Side-chain swaps in a minibinder against a bacterial DUF4437 protein

The target was a bacterial DUF4437 domain-containing protein, or possibly one domain of it, and the binder was a helical protein of 71 residues. All structures and binding outcomes described here were predicted by computer, and none was measured.

Target sequence: MRIGWKTSIAVAAAFAVGIAGGITYAKTKLEYVLVPAGSAKFAPVDPKNPGGIQMAVLSGDPRTGPVAFLLKLPKGPAPIHWHSSDYYAFTVEGNTKHWLPGKDAEAKSNPPGTFWFQPGGPTGPHGDECLSDSCVIFIQMPGKFDFTAVADKAPAKK

Starting binder: MRTYREFLLSLPEEQQRELLAKMQALSMSDQMEAARRMQALYDRAAAGGPLSPAQRERLFEAFVRVNDSLA

The two are predicted to dock like this:
Amino acid sequence: MRIGWKTSIAVAAAFAVGIAGGITYAKTKLEYVLVPAGSAKFAPVDPKNPGGIQMAVLSGDPRTGPVAFLLKLPKGPAPIHWHSSDYYAFTVEGNTKHWLPGKDAEAKSNPPGTFWFQPGGPTGPHGDECLSDSCVIFIQMPGKFDFTAVADKAPAKK
Amino acid sequence: MRTYREFLLSLPEEQQRELLAKMQALSMSDQMEAARRMQALYDRAAAGGPLSPAQRERLFEAFVRVNDSLA
């Protein structure tokens, strides 16, 4: 690199690129979050059904991912479904049930502290149920939050 | 047979497709509500033992009504 005014130009260009890159990087960086026990802000997923599923976003954005959130579920089953994202889950409150298609009868109650990982996409359909009066599940998705119901089928035979 | 989903799998394929299509047209929250209501209906119907053909037809019709009411 030549000396003098070119050094100034290179510094300015590097600074501008670094600022732009740093700003873009900072806009996607997740921040520190603390939510005290019992203080999560639940809202109905559908405002027309206030007694249905509720969500509390803890970090990130469910429209795009990554996102960490709590789901509060009333007692009862969900339809068999998949999400486009993989997810990690813990039972936080109540007793949950989670199974792969055809394995409902073998699935056991998942008390608080139970962990599972569910692969996303159309090849990852699964069942869920809240066995207690209500359940709270922590979920982390690298991708966005969505829900696609499918037919309940046993796994294909080999 | 223990669940509304197992009952659904025992129906003719046309009826299975009808119920799935109705459920898929609902919002996520309404799909969850439909599943809960159908399970409750199945539990009540099956409490007295295996369902007769007439009881099975009435239960299918009740499932259709649940999904239609949430549409």

The starting design rested mostly on target loops. From its first helix, Arg5 lay against target Ile80 and Trp99 and formed salt bridges with target Asp104 and Asp152. From the second, Leu20 and Gln24 met the target's Ala149–Ala151 stretch. The third helix set Met28, Gln31 and Met32 against target Phe147, hydrogen-bonded to target Asn49 through Ser29, and continued past the target's Pro74–Ala78 segment. This design served as the first lead, and each variant was built on and compared with the current lead.

Variant 1. Gln31Leu replaced a polar side chain that rested on target Phe147. The variant was a far poorer predicted binder, and the model could not place it with confidence. Leucine would seem a natural partner for an aromatic ring, so the result suggests that glutamine's amide or unbranched shape mattered more than added hydrophobicity.

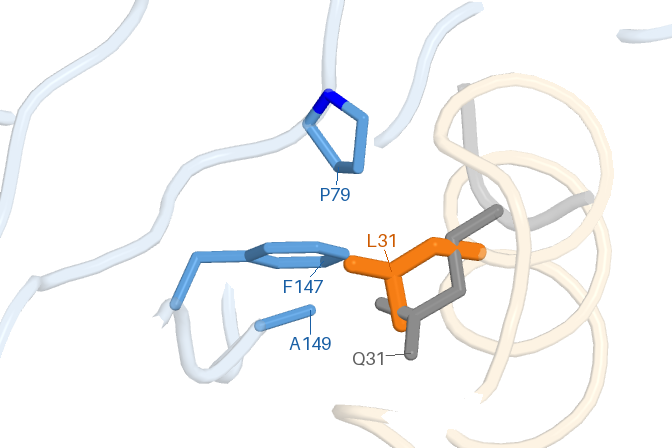
Gln31Leu near target Pro79, Phe147 and Ala149, with the old side chain in gray, the new one in orange and target residues in blue. Only one of the repeated predictions is pictured each time, with dashes for its possible hydrogen bonds; a bond that most other predictions lack is treated as absent in the text.

Variant 2. Leu20Met + Met32Ile changed one residue touching target Val150 and Ala151 and another touching target Ala78 and Phe147. The pair was predicted to weaken binding. The binder took a different pose, with Met20 on target Trp82 and Ile32 on target Pro79. Both swaps kept hydrophobic character, so altered shape was the likely cause, though neither was tested alone.

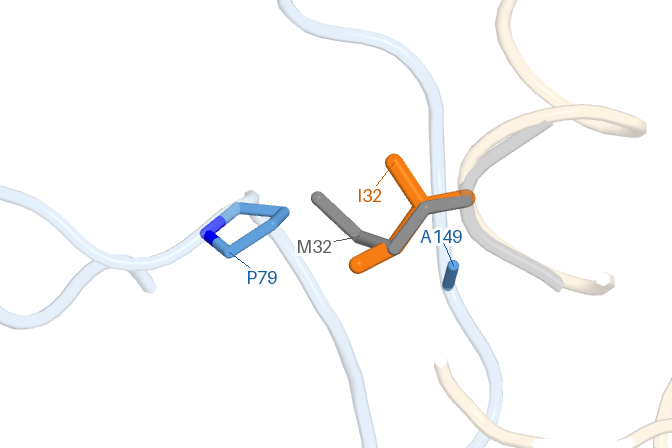
Met32Ile beside target Pro79 and Ala149.

Variant 3. Met32Phe put an aromatic ring where methionine had met target Ala78 and Phe147. This was a better predicted binder and became the current lead. Phe32 kept both partners and added target Ile53 and Pro79, probably because its broad ring filled this nonpolar patch more completely. The gain came despite the loss of Arg5's salt bridge to target Asp104.

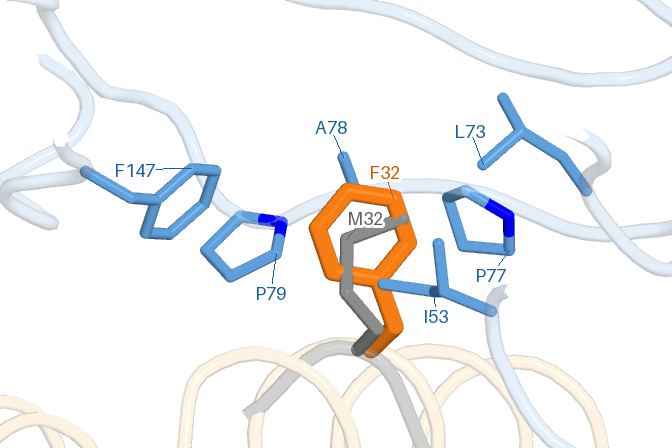
Met32Phe among target Ile53, Ala78, Pro79 and Phe147.

Variant 4. Gln24Met + Ser27Asp + Phe32Leu + Ala35Val replaced the ring, an alanine on target Pro77, and two hydrogen-bonding residues: Gln24 bonded to the backbone of target Ala149, and Ser27 to target Asp46. By the model, the variant was much less likely to bind. In a changed pose, Met24 touched target Thr148, Leu32 retained only target Pro79, and Val35 moved to target Ala149–Ala151. Asp27 sat near the like charge of target Asp46. Lost hydrogen bonds, repulsion and reduced packing could all have contributed.

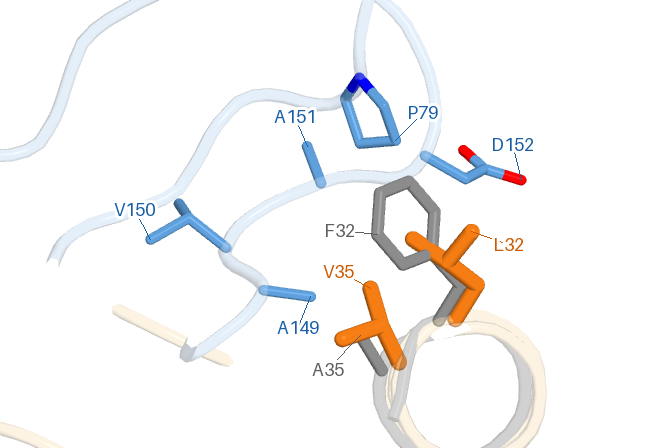
Phe32Leu and Ala35Val with target Pro79 and Ala149–Asp152.

Variant 5. Leu20Ile + Glu33Asp + Ala35Leu + Gln39Glu altered the leucine on target Ala149–Ala151, a glutamate grazing target Asn49, and two residues on target Pro77. Predicted binding weakened sharply. The binder again sat differently: Ile20 met target Trp82, Leu35 occupied target Ala149–Ala151, Glu39 brushed target Ala151, and Asp33 had no lasting partner. As in variant 4, a larger residue at position 35 accompanied the move, hinting at limited room beside target Pro77.

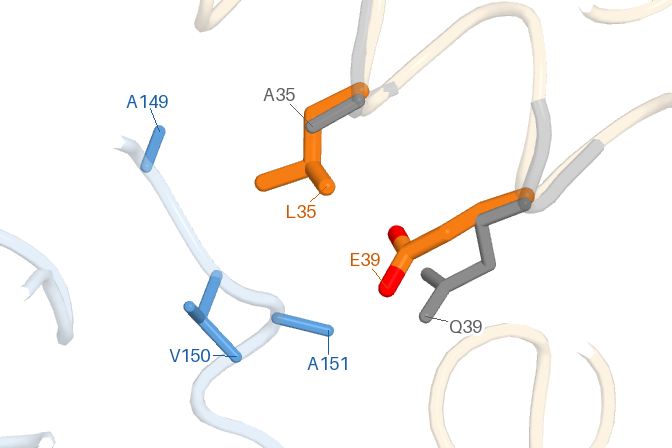
Ala35Leu and Gln39Glu near target Ala149, Val150 and Ala151.

Variant 6. The swaps were Arg5His + Leu20Lys + Arg36Glu + Gln39Leu. In the current lead, Arg5 hydrogen-bonded to the backbone of target Ala78, lay on target Trp99 and Asp104, and paired with target Glu129 and Asp152. Leu20 covered target Ala149–Ala151, Arg36 lay along target Pro74, Gly76 and Pro77, and Gln39 shared that last proline. The result was a poorer predicted binder. In its new pose, His5 touched target Pro125, Lys20 reached target Trp82 and Ser84, and Glu36 and Leu39 lay by target Ala151. Losing arginine's polar network while charging a hydrophobic position may have made the earlier pose less favorable.

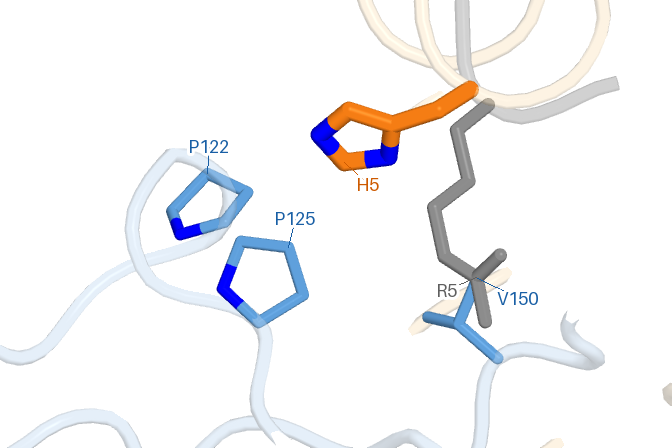
Arg5His with target Pro122, Pro125 and Val150.

Variant 7. Gln31Val changed a residue that now only grazed target Pro79, Phe147 and Ala149. The swap was predicted to weaken binding greatly. Val31 did settle against target Pro79 and Phe147, but Leu20 lost target Ala149 and Val150, and Ser27 lost its hydrogen bond to target Asp46. Together with variant 1, this suggested that a branched hydrophobic residue here disturbed the wider fit, even when it packed locally.

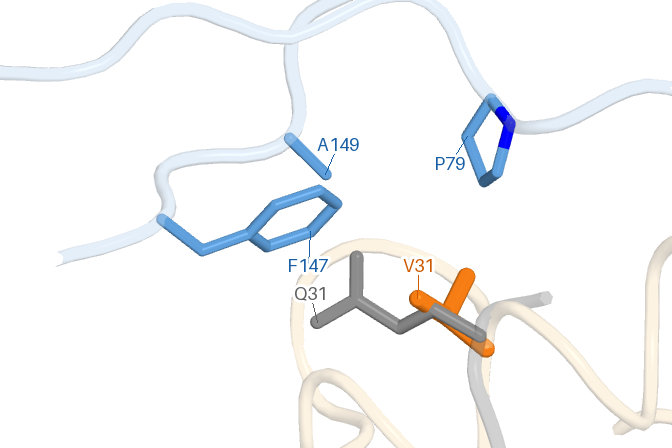
Gln31Val beside target Pro79, Phe147 and Ala149.

Variant 8. Met28Ala + Gln39Leu shortened the methionine lying on target Ile53, Phe145 and Phe147 and removed the amide beside target Pro77. The model rated this variant far less likely to bind and found no reliable placement. Alanine probably could not reach across the hydrophobic patch, although the second swap may have shared the cost.

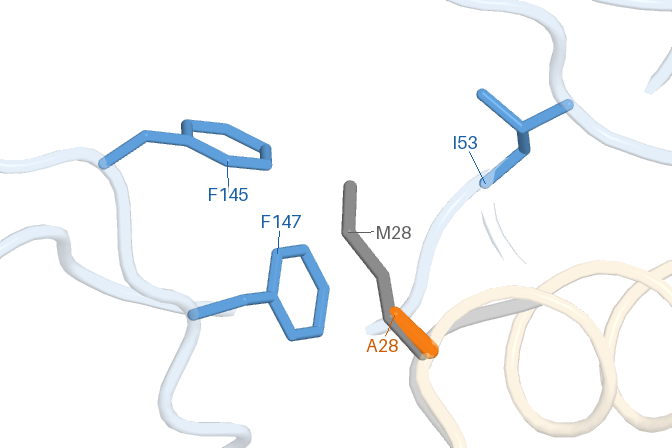
Met28Ala with target Ile53, Phe145 and Phe147.

Variant 9. Arg5Tyr + Leu9Arg removed the arginine that paired with target Glu129 and Asp152 and introduced another in place of a leucine touching target Asp152 and Lys153. This was a poorer predicted binder. Tyr5 lay on target Pro77, Ile80 and Trp99, while Arg9 took over the salt bridge to target Asp152. That substitute apparently did not make up for Arg5's other polar contacts. The binder's Glu6 also came near the like charge of target Asp104, and Ser27 lost its hydrogen bond.

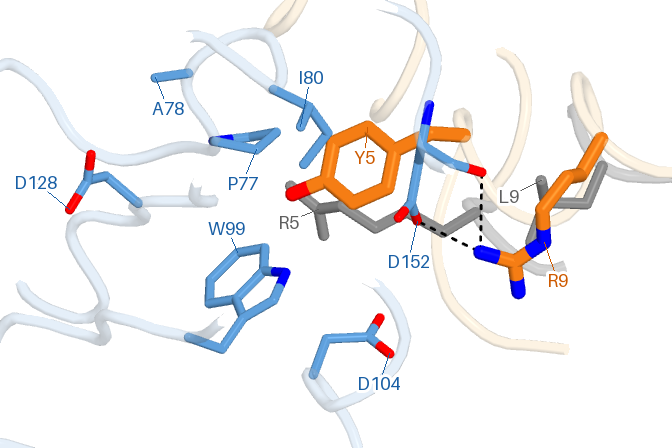
Arg5Tyr and Leu9Arg near target Pro77, Ile80, Trp99 and Asp152.

Variant 10. Arg5Tyr + Leu9His + Asp30Tyr + Arg36Ile changed the same two first-helix positions, an aspartate near target Asp46, and the arginine along target Pro74, Gly76 and Pro77. Binding was predicted to be much weaker. Tyr5 and Tyr30 hydrogen-bonded to the backbones of target Asp152 and Lys48, respectively, His9 touched target Lys153, and Ile36 lay on target Pro74–Gly76. However, the pose shifted and Leu20 left target Ala149 and Val150. These losses and the missing Arg5 salt bridges seemingly outweighed any relief of repulsion at position 30.

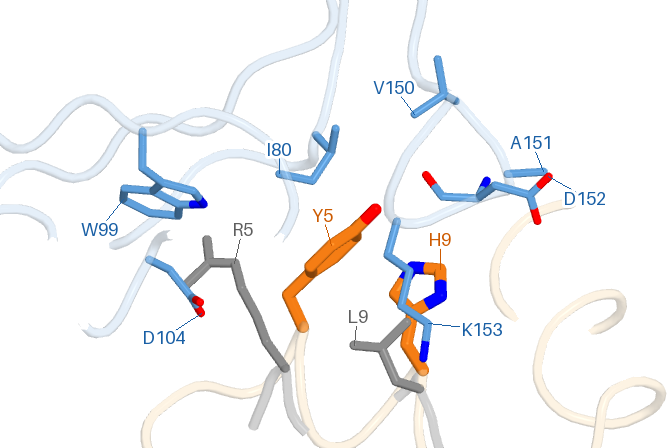
Arg5Tyr and Leu9His near target Ile80, Trp99, Asp152 and Lys153.

Variant 11. Met28Ala + Arg36Ser trimmed two long side chains, one from target Ile53, Phe145 and Phe147, the other from target Pro74, Gly76 and Pro77. A far poorer predicted binder resulted, with no dependable pose. Both swaps presumably removed packing surface. The resemblance to variant 8 pointed toward position 28, without isolating it.

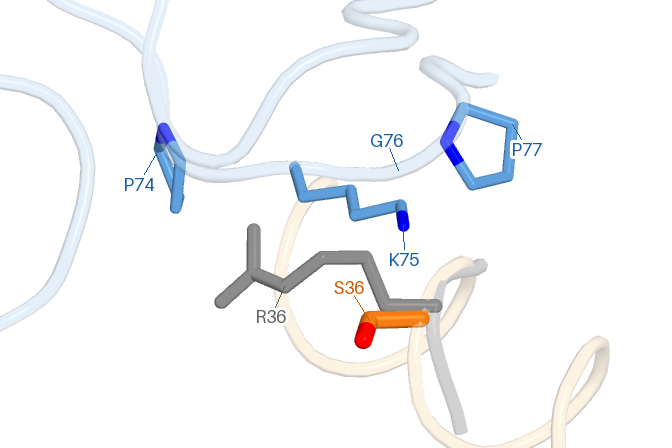
Arg36Ser alongside target Pro74, Lys75, Gly76 and Pro77.

Variant 12. Arg5Ile + Phe32Met exchanged the salt-bridging arginine for a nonpolar residue and restored methionine where the ring had met target Ile53, Ala78, Pro79 and Phe147. By the model, binding became much less likely. The binder adopted another pose, where Ile5 merely skimmed target Trp82 and Val150, and Met32 touched target Pro79 and Ala149. Giving up the gain of variant 3 probably compounded the loss of charge pairing.

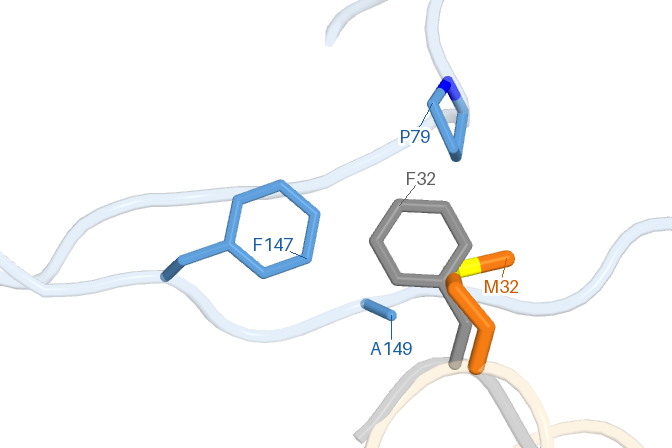
Phe32Met near target Pro79, Phe147 and Ala149.

Variant 13. Met28Ser placed a small polar residue where methionine had spanned target Ile53, Phe145 and Phe147. This swap alone was predicted to weaken binding severely, and no pose could be assigned with confidence. It isolated the importance of position 28, whose partners most likely needed a long nonpolar side chain to cover them.

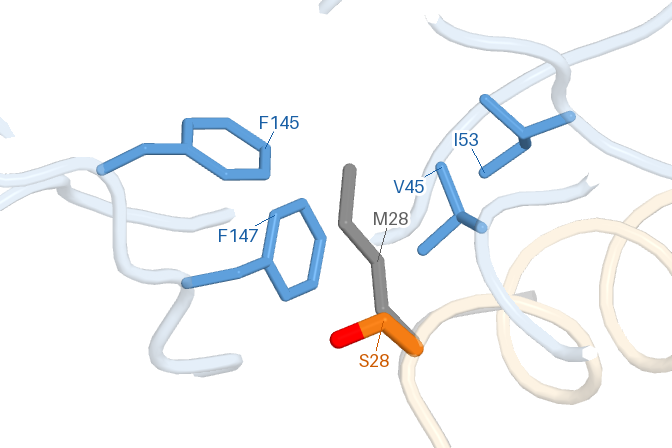
Met28Ser with target Val45, Ile53, Phe145 and Phe147.

Variant 14. Arg5Asp + Gln24Leu + Met28Phe + Phe32Leu changed the arginine among the target's acids, the glutamine bonded to target Ala149, and both hydrophobic residues on target Ile53 and Phe147. The variant was a much poorer predicted binder, and its placement was uncertain. Asp5 would have faced like charges, and Leu24 could not make the side-chain hydrogen bond. With so much altered, the effect of phenylalanine at position 28 remained unknown.

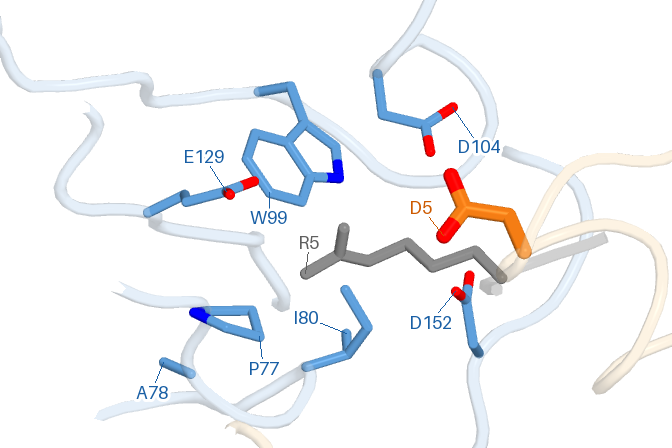
Arg5Asp with target Trp99, Asp104, Glu129 and Asp152.

Variant 15. Ser29Asp added a negative charge at a residue that hydrogen-bonded to target Asn49. The model judged binding far less likely and settled on no clear pose. Repulsion from nearby target Asp46 may have contributed in this sequence, where the binder's Asp30 and Glu33 already made the region acidic.

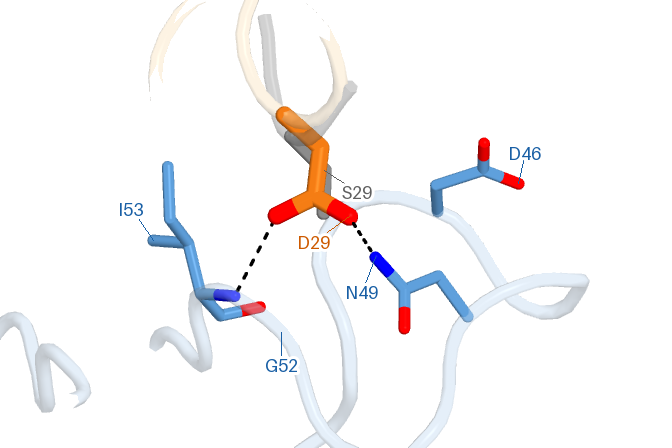
Ser29Asp near target Asp46, Asn49, Gly52 and Ile53.

Variant 16. Leu9Ala + Ser29Asp + Glu33Arg + Ala35Ser changed the leucine on target Asp152 and Lys153, two residues at target Asn49, and the alanine on target Pro77. The combination was predicted to strengthen binding, and all four swaps passed into the current lead. Asp29 hydrogen-bonded to target Asn49 and the backbone of target Ile53, and fitted against target Val45, Asp46 and Gly52. Arg33 also bonded to target Asn49, Ser35 touched target Pro77 and Ala78, and Ala9 made only light contacts. Asp29 still faced a like charge, but replacing Glu33 with arginine may have offset the local acidity. That would explain the contrast with variant 15, although no variant tested the pair alone.

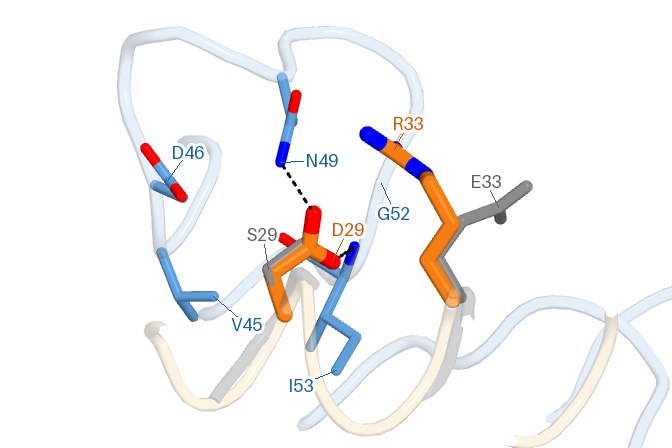
Ser29Asp and Glu33Arg with target Val45, Asp46, Asn49, Gly52 and Ile53.

Variant 17. Leu51Pro altered a binder loop residue with no consistent target contact. Predicted binding was essentially unchanged, and the swap was not kept. Pro51 likewise stayed clear of the target, which probably explained its small effect, although Ser35 lost contact with target Ala78.

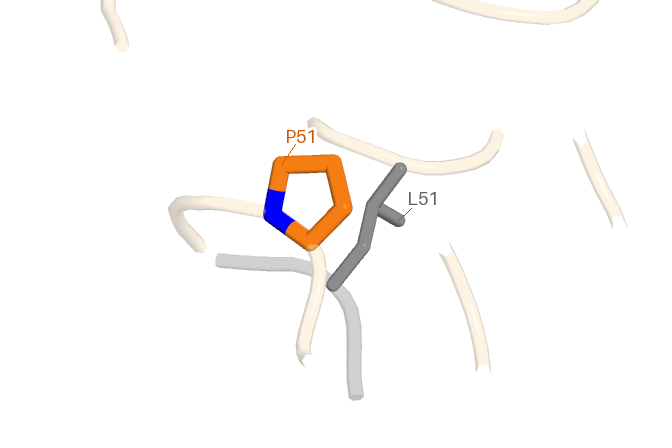
Leu51Pro, with no target residue close enough to be drawn.

Variant 18. Arg2Glu + Gln39Lys reversed the charge of a residue without a stable target partner and added a charge to one resting on target Pro77. This variant was a better predicted binder and became the current lead. Glu2 still had no regular partner, and Lys39 still rested on target Pro77, so the contacts did not explain the gain. A longer-range electrostatic effect was possible, but neither swap could be credited separately.

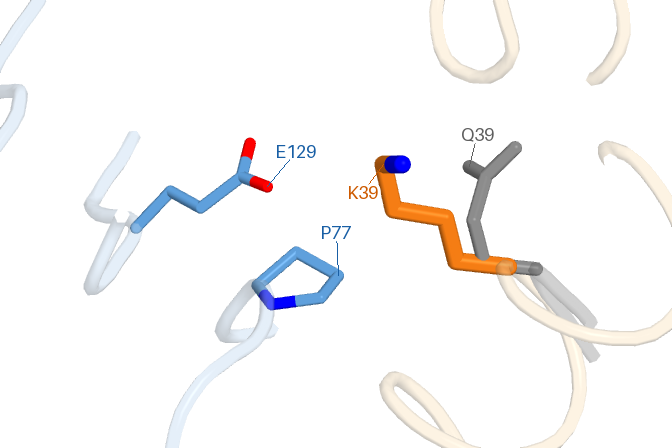
Gln39Lys near target Pro77 and Glu129.

Variant 18 was the best design overall, carrying Arg2Glu + Leu9Ala + Ser29Asp + Met32Phe + Glu33Arg + Ala35Ser + Gln39Lys. It was a far better predicted binder than the starting design, and its interface was modelled with confidence.

Final binder: METYREFLASLPEEQQRELLAKMQALSMDDQFRASRRMKALYDRAAAGGPLSPAQRERLFEAFVRVNDSLA

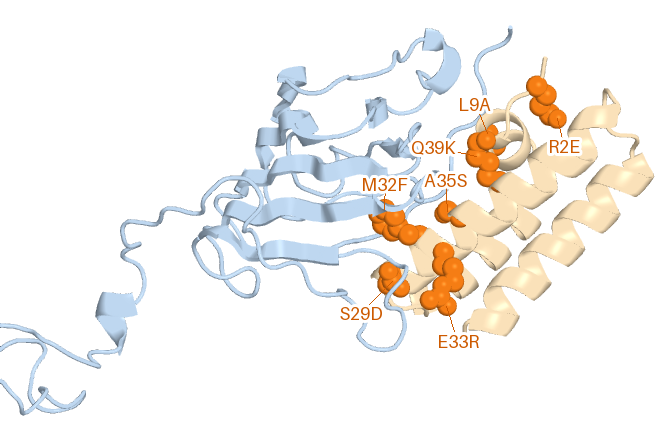
The whole final complex, with the target in pale blue, the binder in pale orange and side chains that differ from the start as orange spheres.

The predictions favored a hydrophobic center on target Ile53, Ala78, Pro79, Phe145 and Phe147, supplied by a long methionine at binder position 28 and an aromatic ring at 32. Beside them, glutamine at 31 was preferred to leucine or valine. Single swaps supported these three choices.

The remaining preferences were less certain because they rested on combined swaps. The model favored keeping Arg5 by target Trp99 and the neighboring acids, Leu20 on target Ala149–Ala151, and Gln24 bonded to the backbone of target Ala149. Along target Pro74–Pro79, it favored a small residue at 35, arginine at 36 and, tentatively, lysine at 39. At target Asn49, it favored hydrogen-bonding partners, with Asp29 helpful only in a combination that included Arg33. The predictions argued against shrinking residue 28, giving up the ring at 32, removing the positive charge at 5, enlarging residue 35 with hydrophobic bulk, or adding uncompensated negative charge near target Asp46.